# Nanobody design against a Hyphomicrobiales JAB domain-containing protein

Target, a JAB domain-containing protein from Hyphomicrobiales (possibly just one domain): MQKSALVLTPGDGRFVLVHDEVVELIRSRVERGPTSRETGGILLGSYRGDHIEVSGYTTPYPRDRRAFALFDRIDPLHQSIAMRTWHQSAGTDTYIGEWHTHPEALPTPSWLDRRTWKKLARRAHAPMVFAIGGWGGFWWGIGNADGINPLYEHLD

Starting nanobody (VHH): QVKLEESGGGLVQAGGSLRLSCAASGSIDNIFRIGWFRQAPGKEREFVADIIFIPPKSYYADSVKGRFTIYRDNYKNTVYLQMNSLKPEDTAVYYCNAIAFFGAGDYWGQGTQVTVSS

Backbone model:
Amino acid sequence: MQKSALVLTPGDGRFVLVHDEVVELIRSRVERGPTSRETGGILLGSYRGDHIEVSGYTTPYPRDRRAFALFDRIDPLHQSIAMRTWHQSAGTDTYIGEWHTHPEALPTPSWLDRRTWKKLARRAHAPMVFAIGGWGGFWWGIGNADGINPLYEHLD
Amino acid sequence: QVKLEESGGGLVQAGGSLRLSCAASGSIDNIFRIGWFRQAPGKEREFVADIIFIPPKSYYADSVKGRFTIYRDNYKNTVYLQMNSLKPEDTAVYYCNAIAFFGAGDYWGQGTQVTVSS
Repeated sequence: MQKSALVLTPGDGRFVLVHDEVVELIRSRVERGPTSRETGGILLGSYRGDHIEVSGYTTPYPRDRRAFALFDRIDPLHQSIAMRTWHQSAGTDTYIGEWHTHPEALPTPSWLDRRTWKKLARRAHAPMVFAIGGWGGFWWGIGNADGINPLYEHLD
Repeated sequence: QVKLEESGGGLVQAGGSLRLSCAASGSIDNIFRIGWFRQAPGKEREFVADIIFIPPKSYYADSVKGRFTIYRDNYKNTVYLQMNSLKPEDTAVYYCNAIAFFGAGDYWGQGTQVTVSS
């Protein structure tokens, strides 16, 4: 399959490859204006040695809770879609992270984002990818038990 | 809200077996992982075993591999820890821990005491 992708790195020889359809989905969900709220989902993809391919996502579902400065992914469809993806890919594609949006141009993680991600990454048995979409750009990160590191675009 | 209730702890002789249970109730649909940690007096809480629901896989601390088995009963929303070939160093309070997708929830039980006598 031939797909354009965003290539990210923390600068240590690892790469995170994000398919364009994932980037475009997140960008399309960024709200602007006085009634803006955060939205989000999970990221799906595969681990390839020390590298990560982000190839899929979920979106908000009716049971999810959207609050000011909070998106809570409580709808069981997130888990169901992740399980279906794992089965349909013959065990290669799985839950690898999460995405959400901030109503700002150049997003950065909030204190709550960082605390939530630390809890998740500390209990992951593999690195987790995090994304925040804004209307002027993205913030990307990768986390494990040792902490959360920002990811930067790798241009060749 | 997720509530976790541990049971199955107790006193057992070295070489014996126990089965711990962790029953989950409440808003459990978004739980991504359930597992066990333990804490002996004067020591830090340490990972024992967990089940990741997606991909469905079990993980074990090196110190318990081959002796402990973690498994799930979806009908009862219960995770079990079968502990075989118990040693005095397994003596600890065992805590069930569940994590919701995306770190939205991090839930702990109250703990159950396991004591292994020589």

The target site is largely helical. One stretch presents Q79, A82, M83 and W86, and another K119, L120 and R123. Strands supply I42, T94 and Y95, while loops add R63, R73, I74 and H125. Both chains are numbered sequentially, without an antibody scheme.

The structures are computed, so every effect on binding is a prediction, not a measurement.

## 1. P to N at position 55

The first swap replaces a CDR2 proline, whose contacts are unknown because the starting design has no reliable placement on the target. The mutant comes out behind in the prediction. It also lacks a placement, leaving no contacts to explain the result.

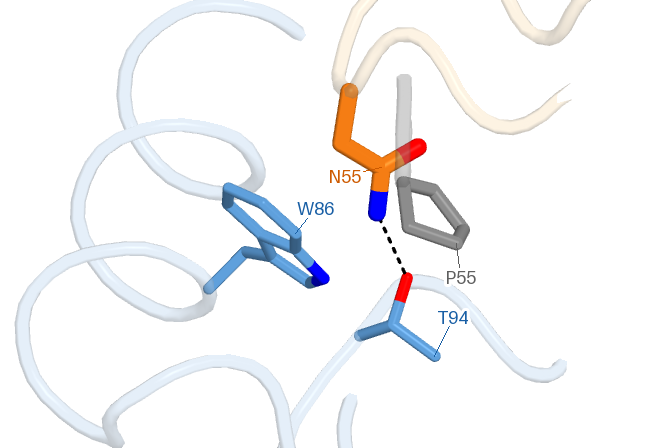
P to N at position 55 near target W86 and T94, with the old side chain gray, the new one orange and target residues blue. Only one of the repeated predictions is pictured each time, with dashes for its possible hydrogen bonds; the text counts only contacts that most of the models share.

## 2. Y to K at position 59, G to T at position 103

These swaps put a positive charge in CDR2 and a branched side chain in CDR3, where neither old residue has known partners. Predicted affinity is lower. The binding mode stays uncertain, and the two effects cannot be separated.

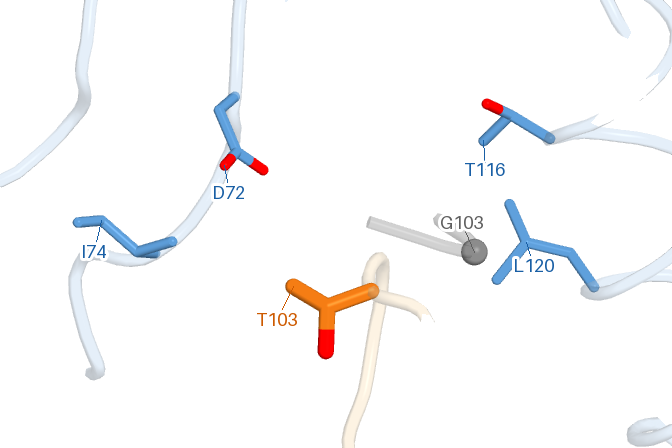
G to T at position 103, with target D72, I74, T116 and L120.

## 3. I to W at position 54

A bulky indole replaces a CDR2 isoleucine whose contacts are still undefined. This mutant falls behind the starting design in the prediction. The extra hydrophobic surface does not settle the nanobody onto the target.

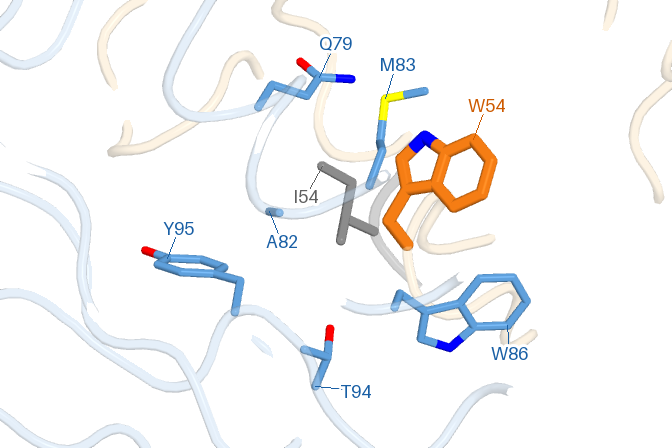
I to W at position 54, with target Q79, A82, M83 and W86.

## 4. P to L at position 56, F to Y at position 102

Here CDR2 loses a rigid proline and a CDR3 ring gains a hydroxyl, both at positions without established contacts. Predicted affinity is lower, and no dependable complex emerges to show why. The starting design remains the best design so far.

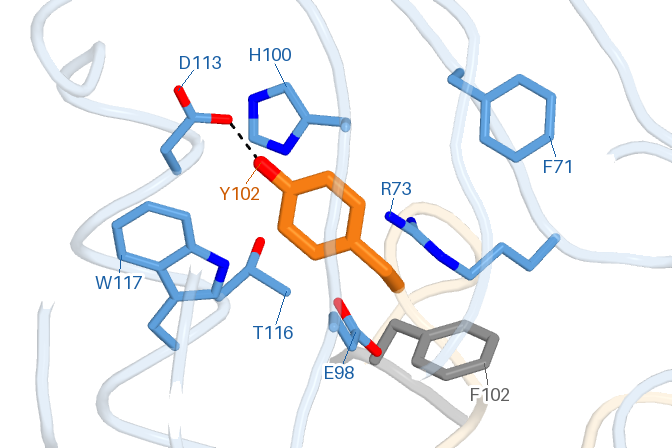
F to Y at position 102, with target F71, R73, E98 and W117.

## 5. F to M at position 101

A flexible methionine replaces a CDR3 phenylalanine with no defined partners. The mutant comes out ahead in the prediction and becomes the best design so far. The nanobody now has a clear placement, with its M101 against target Q79 and Y95. A chain that bends may fit here more easily than a rigid ring.

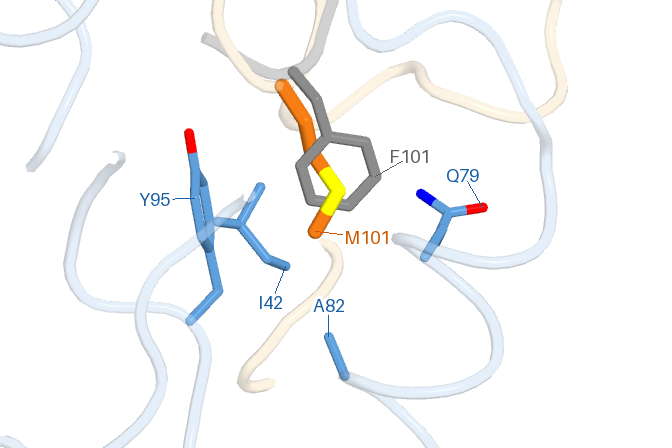
F to M at position 101, with target I42, Q79, A82 and Y95.

## 6. I to F at position 54

Binder I54, now resting against target Q79, A82 and M83, becomes phenylalanine. Predicted affinity is far lower, and the placement becomes uncertain. Taken with the tryptophan mutant, this suggests that the helix face leaves too little room for an aromatic ring.

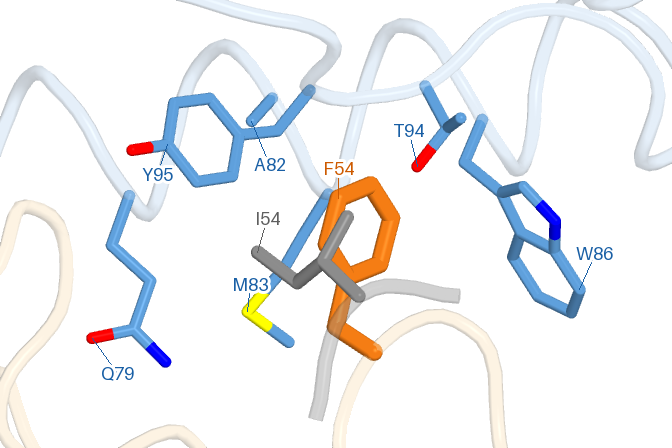
I to F at position 54, with target Q79, A82, M83 and W86.

## 7. G to T at position 103

This time the threonine swap comes alone, replacing a glycine that only grazes target T116. The mutant comes out behind in the prediction and has no reliable binding mode. Glycine may allow a CDR3 turn or close approach that a branched residue hinders.

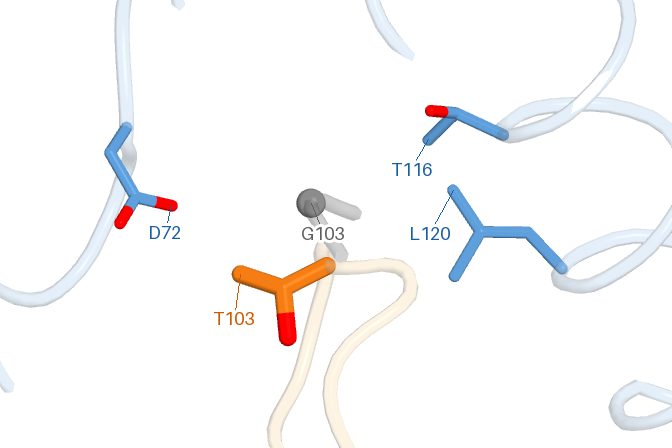
G to T at position 103, with target D72, T116 and L120.

## 8. D to N at position 50, Y to T at position 59

Both old CDR2 residues lie against target H125, and binder D50 also hydrogen-bonds to it. With asparagine and threonine in their places, predicted affinity is far lower. The complex is no longer well defined. Losing the charge, the ring or both may undo the hold on the histidine.

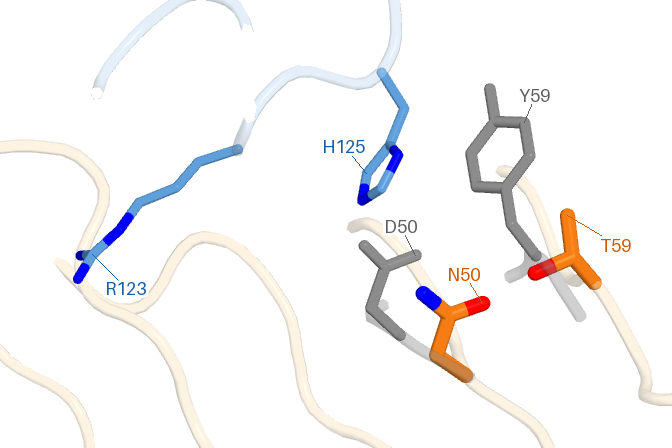
D to N at position 50 and Y to T at position 59, with target R123 and H125.

## 9. F to L at position 32, G to D at position 105

In CDR1, F32 touches target Y95, L120 and A124, while G105 in CDR3 has no consistent partner. Swapping them for leucine and aspartate puts the mutant far ahead in the prediction, and both swaps carry forward.

Binder L32 keeps the contact with target Y95, and D105 forms a salt bridge with target R115. Binder N30 gains a hydrogen bond to the target D75 backbone, P56 meets target M83, and I99 meets target L120. Binder I54 loses target M83, and M101 loses target Y95. The smaller leucine may let the interface reseat while the acid complements a basic surface, but neither swap is tested alone.

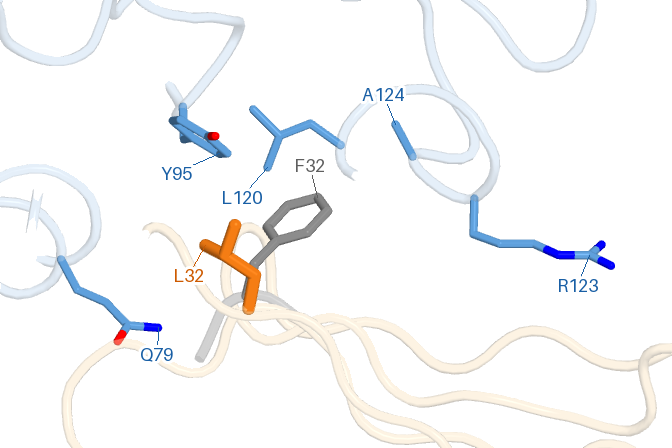
F to L at position 32, with target Y95, L120, R123 and A124.

## 10. M to N at position 101

Binder M101, by now lying against target I42, R73, H78 and Q79, becomes a shorter, polar asparagine. Predicted affinity is higher, making this the best design so far.

Binder N101 touches target I74, its neighbor F102 picks up target I42 and R73, and framework F47 reaches target H125. Binder N30, F37 and I99 lose their respective contacts with target D75, R123 and L120. A plausible reading of the progression from phenylalanine through methionine to asparagine is that less bulk here leaves room for the adjacent ring.

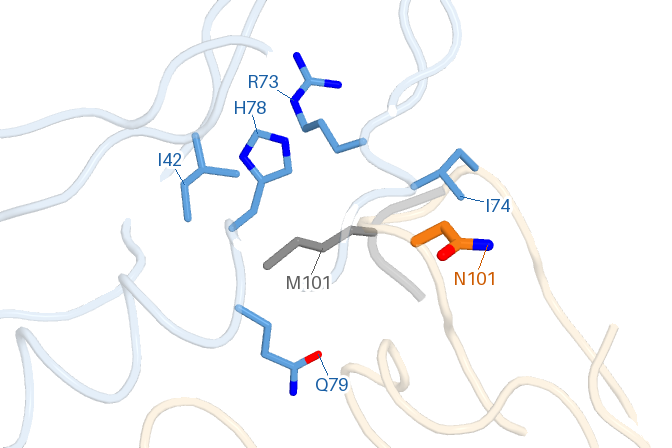
M to N at position 101, with target I42, R73, I74, H78 and Q79.

## 11. R to V at position 33, N to M at position 101

Valine replaces CDR1 R33, which lies alongside target R123, and methionine returns in place of N101, which touches target I74. The pair comes out behind in the prediction.

Binder V33 still meets target R123, while M101 contacts target I42, Q79 and Y95, with a backbone hydrogen bond to the last. Gains elsewhere include a salt bridge from binder D50 to target R123. However, binder D29 loses its salt bridge to target R63, N30 its bond to the target R73 backbone, and F47 its contact with target H125. These losses may outweigh the gains.

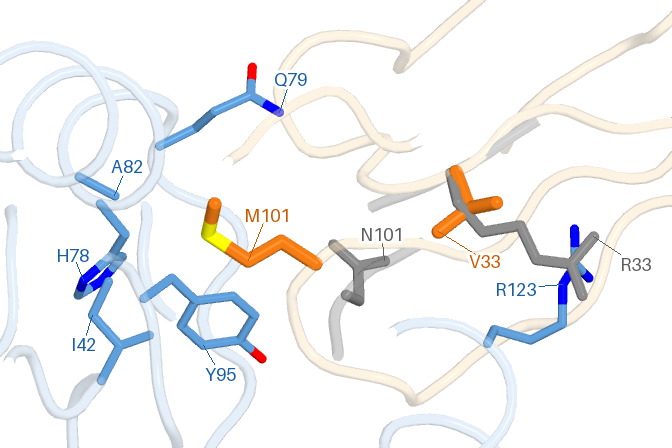
R to V at position 33 and N to M at position 101, with the old binder overlaid on the new pose near target I42, Q79, Y95 and R123.

## 12. F to S at position 102, D to P at position 106

Binder F102 nestles among target I42, R73, H78, Q79 and Y95, and binder D106 makes a salt bridge with target K119. Serine and proline leave predicted affinity far lower, with no trustworthy placement. An emptied pocket, a lost charge pair and a constrained CDR3 backbone could each contribute.

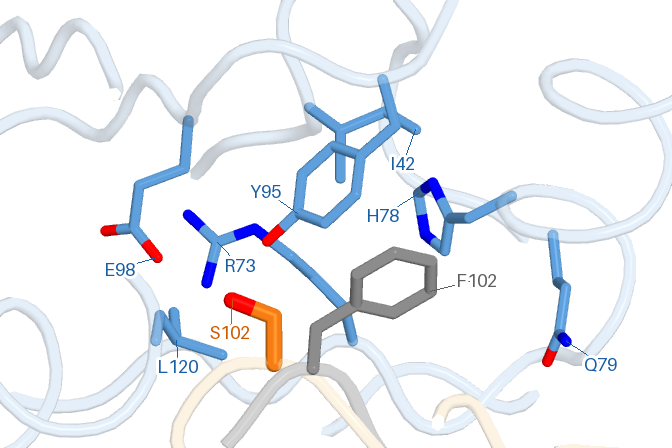
F to S at position 102, with the mutant overlaid on the earlier design's pose near target I42, R73, H78, Q79 and Y95.

## 13. P to N at position 55

The asparagine swap returns, now that binder P55 sits against target W86 and T94. The mutant finishes behind in the prediction. N55 retains only target W86, although binder F37 gains target R123 and I54 gains target M83. Proline probably helps both by shaping the loop and by offering a nonpolar ring to the tryptophan.

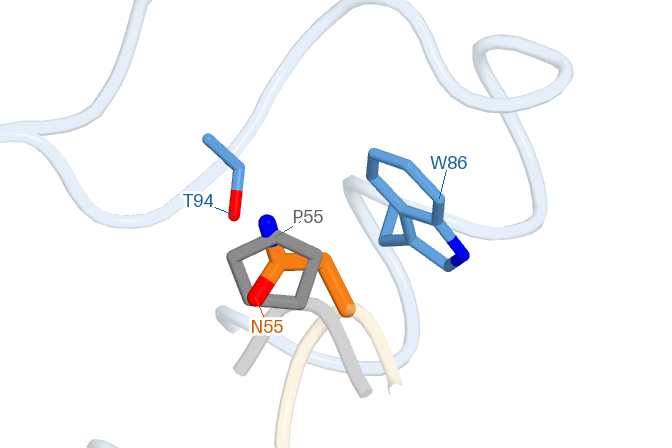
P to N at position 55, with target W86 and T94.

## 14. D to T at position 50, Y to W at position 59

Threonine and tryptophan replace the CDR2 pair that holds target H125 through a hydrogen bond and close contact. Predicted affinity is far lower, and the nanobody has no clear position. Removing the acid has now fared poorly with both a smaller and a larger residue at 59. That suggests a role for binder D50, though no mutant isolates it.

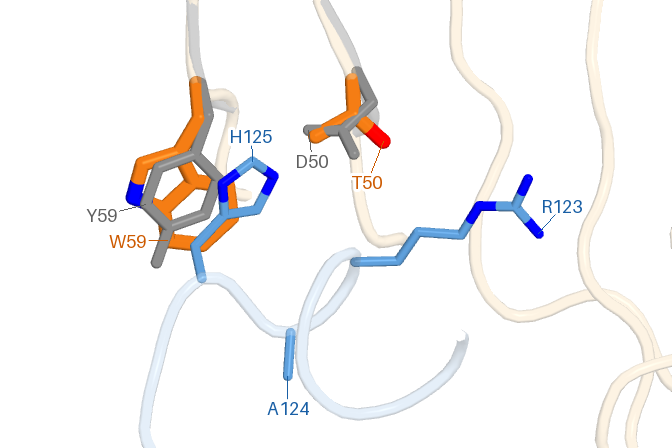
D to T at position 50 and Y to W at position 59, with the mutant overlaid on the earlier design's pose near target R123, A124 and H125.

## 15. N to R at position 30

In CDR1, N30 hydrogen-bonds to the backbone of target R73 and I74. Arginine in its place comes out far behind in the prediction. It keeps the I74 bond but brings a positive charge close to target R63. Repulsion likely outweighs the contacts gained elsewhere with target R123 and H125.

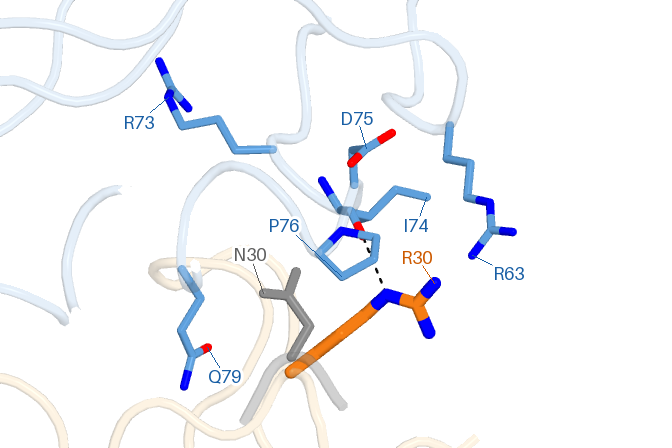
N to R at position 30, with target R63, R73, I74 and D75.

## 16. Y to D at position 59

Binder Y59, which leans on target H125, becomes aspartate. Predicted affinity is far lower. Binder D59 still touches the histidine, joined by I52 and K57, but F47 and D50 no longer nestle against it. The salt bridge from binder D29 to target R63 also disappears. A small acid near binder D50 probably substitutes poorly for the ring and shifts the wider interface.

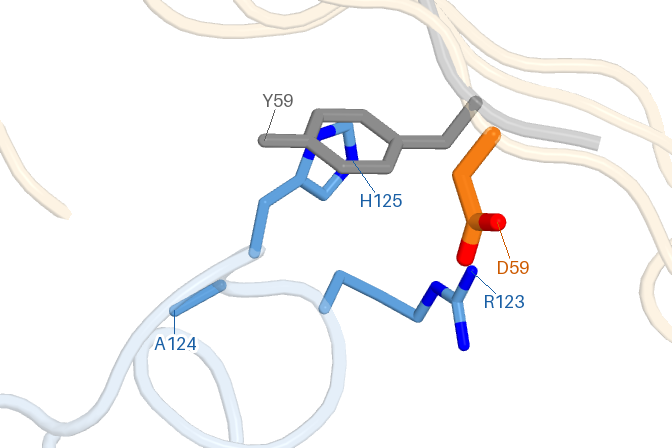
Y to D at position 59, with target R123, A124 and H125.

## What the target wants from a binder

The best design overall is mutant 10: QVKLEESGGGLVQAGGSLRLSCAASGSIDNILRIGWFRQAPGKEREFVADIIFIPPKSYYADSVKGRFTIYRDNYKNTVYLQMNSLKPEDTAVYYCNAIANFGADDYWGQGTQVTVSS

It carries F to L at position 32, F to N at position 101 and G to D at position 105. It comes out far ahead of the start in the prediction, with a confidently modeled interface.

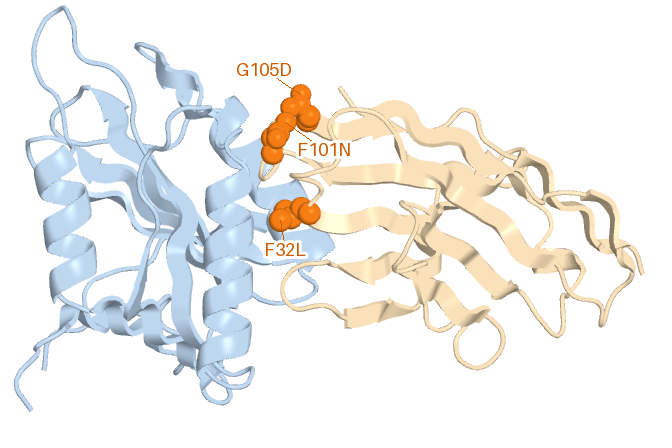
The final complex, with the target pale blue, the binder pale orange and side chains that differ from the start as orange spheres.

In CDR3, the predictions favor a phenylalanine at 102 among target I42, H78 and Y95, flanked by a compact N101 and a glycine at 103. An acid at 106 pairs with target K119. Binder L32 and D105 are favored together, although neither is among the final model's main contacts.

In CDR2, they favor an aliphatic I54 against target Q79 and A82, prolines at 55 and 56 against target W86, and D50 with Y59 around target H125. In CDR1, they favor an acid at 29 for target R63 and a small, neutral hydrogen bonder at 30 for the target backbone.

The predictions argue against aromatic bulk at binder positions 54 and 101, positive charge at 30, branching at 103, and disturbing the pair at 50 and 59. Added contacts alone are a poor guide, since several mutants gain them while predicted affinity falls.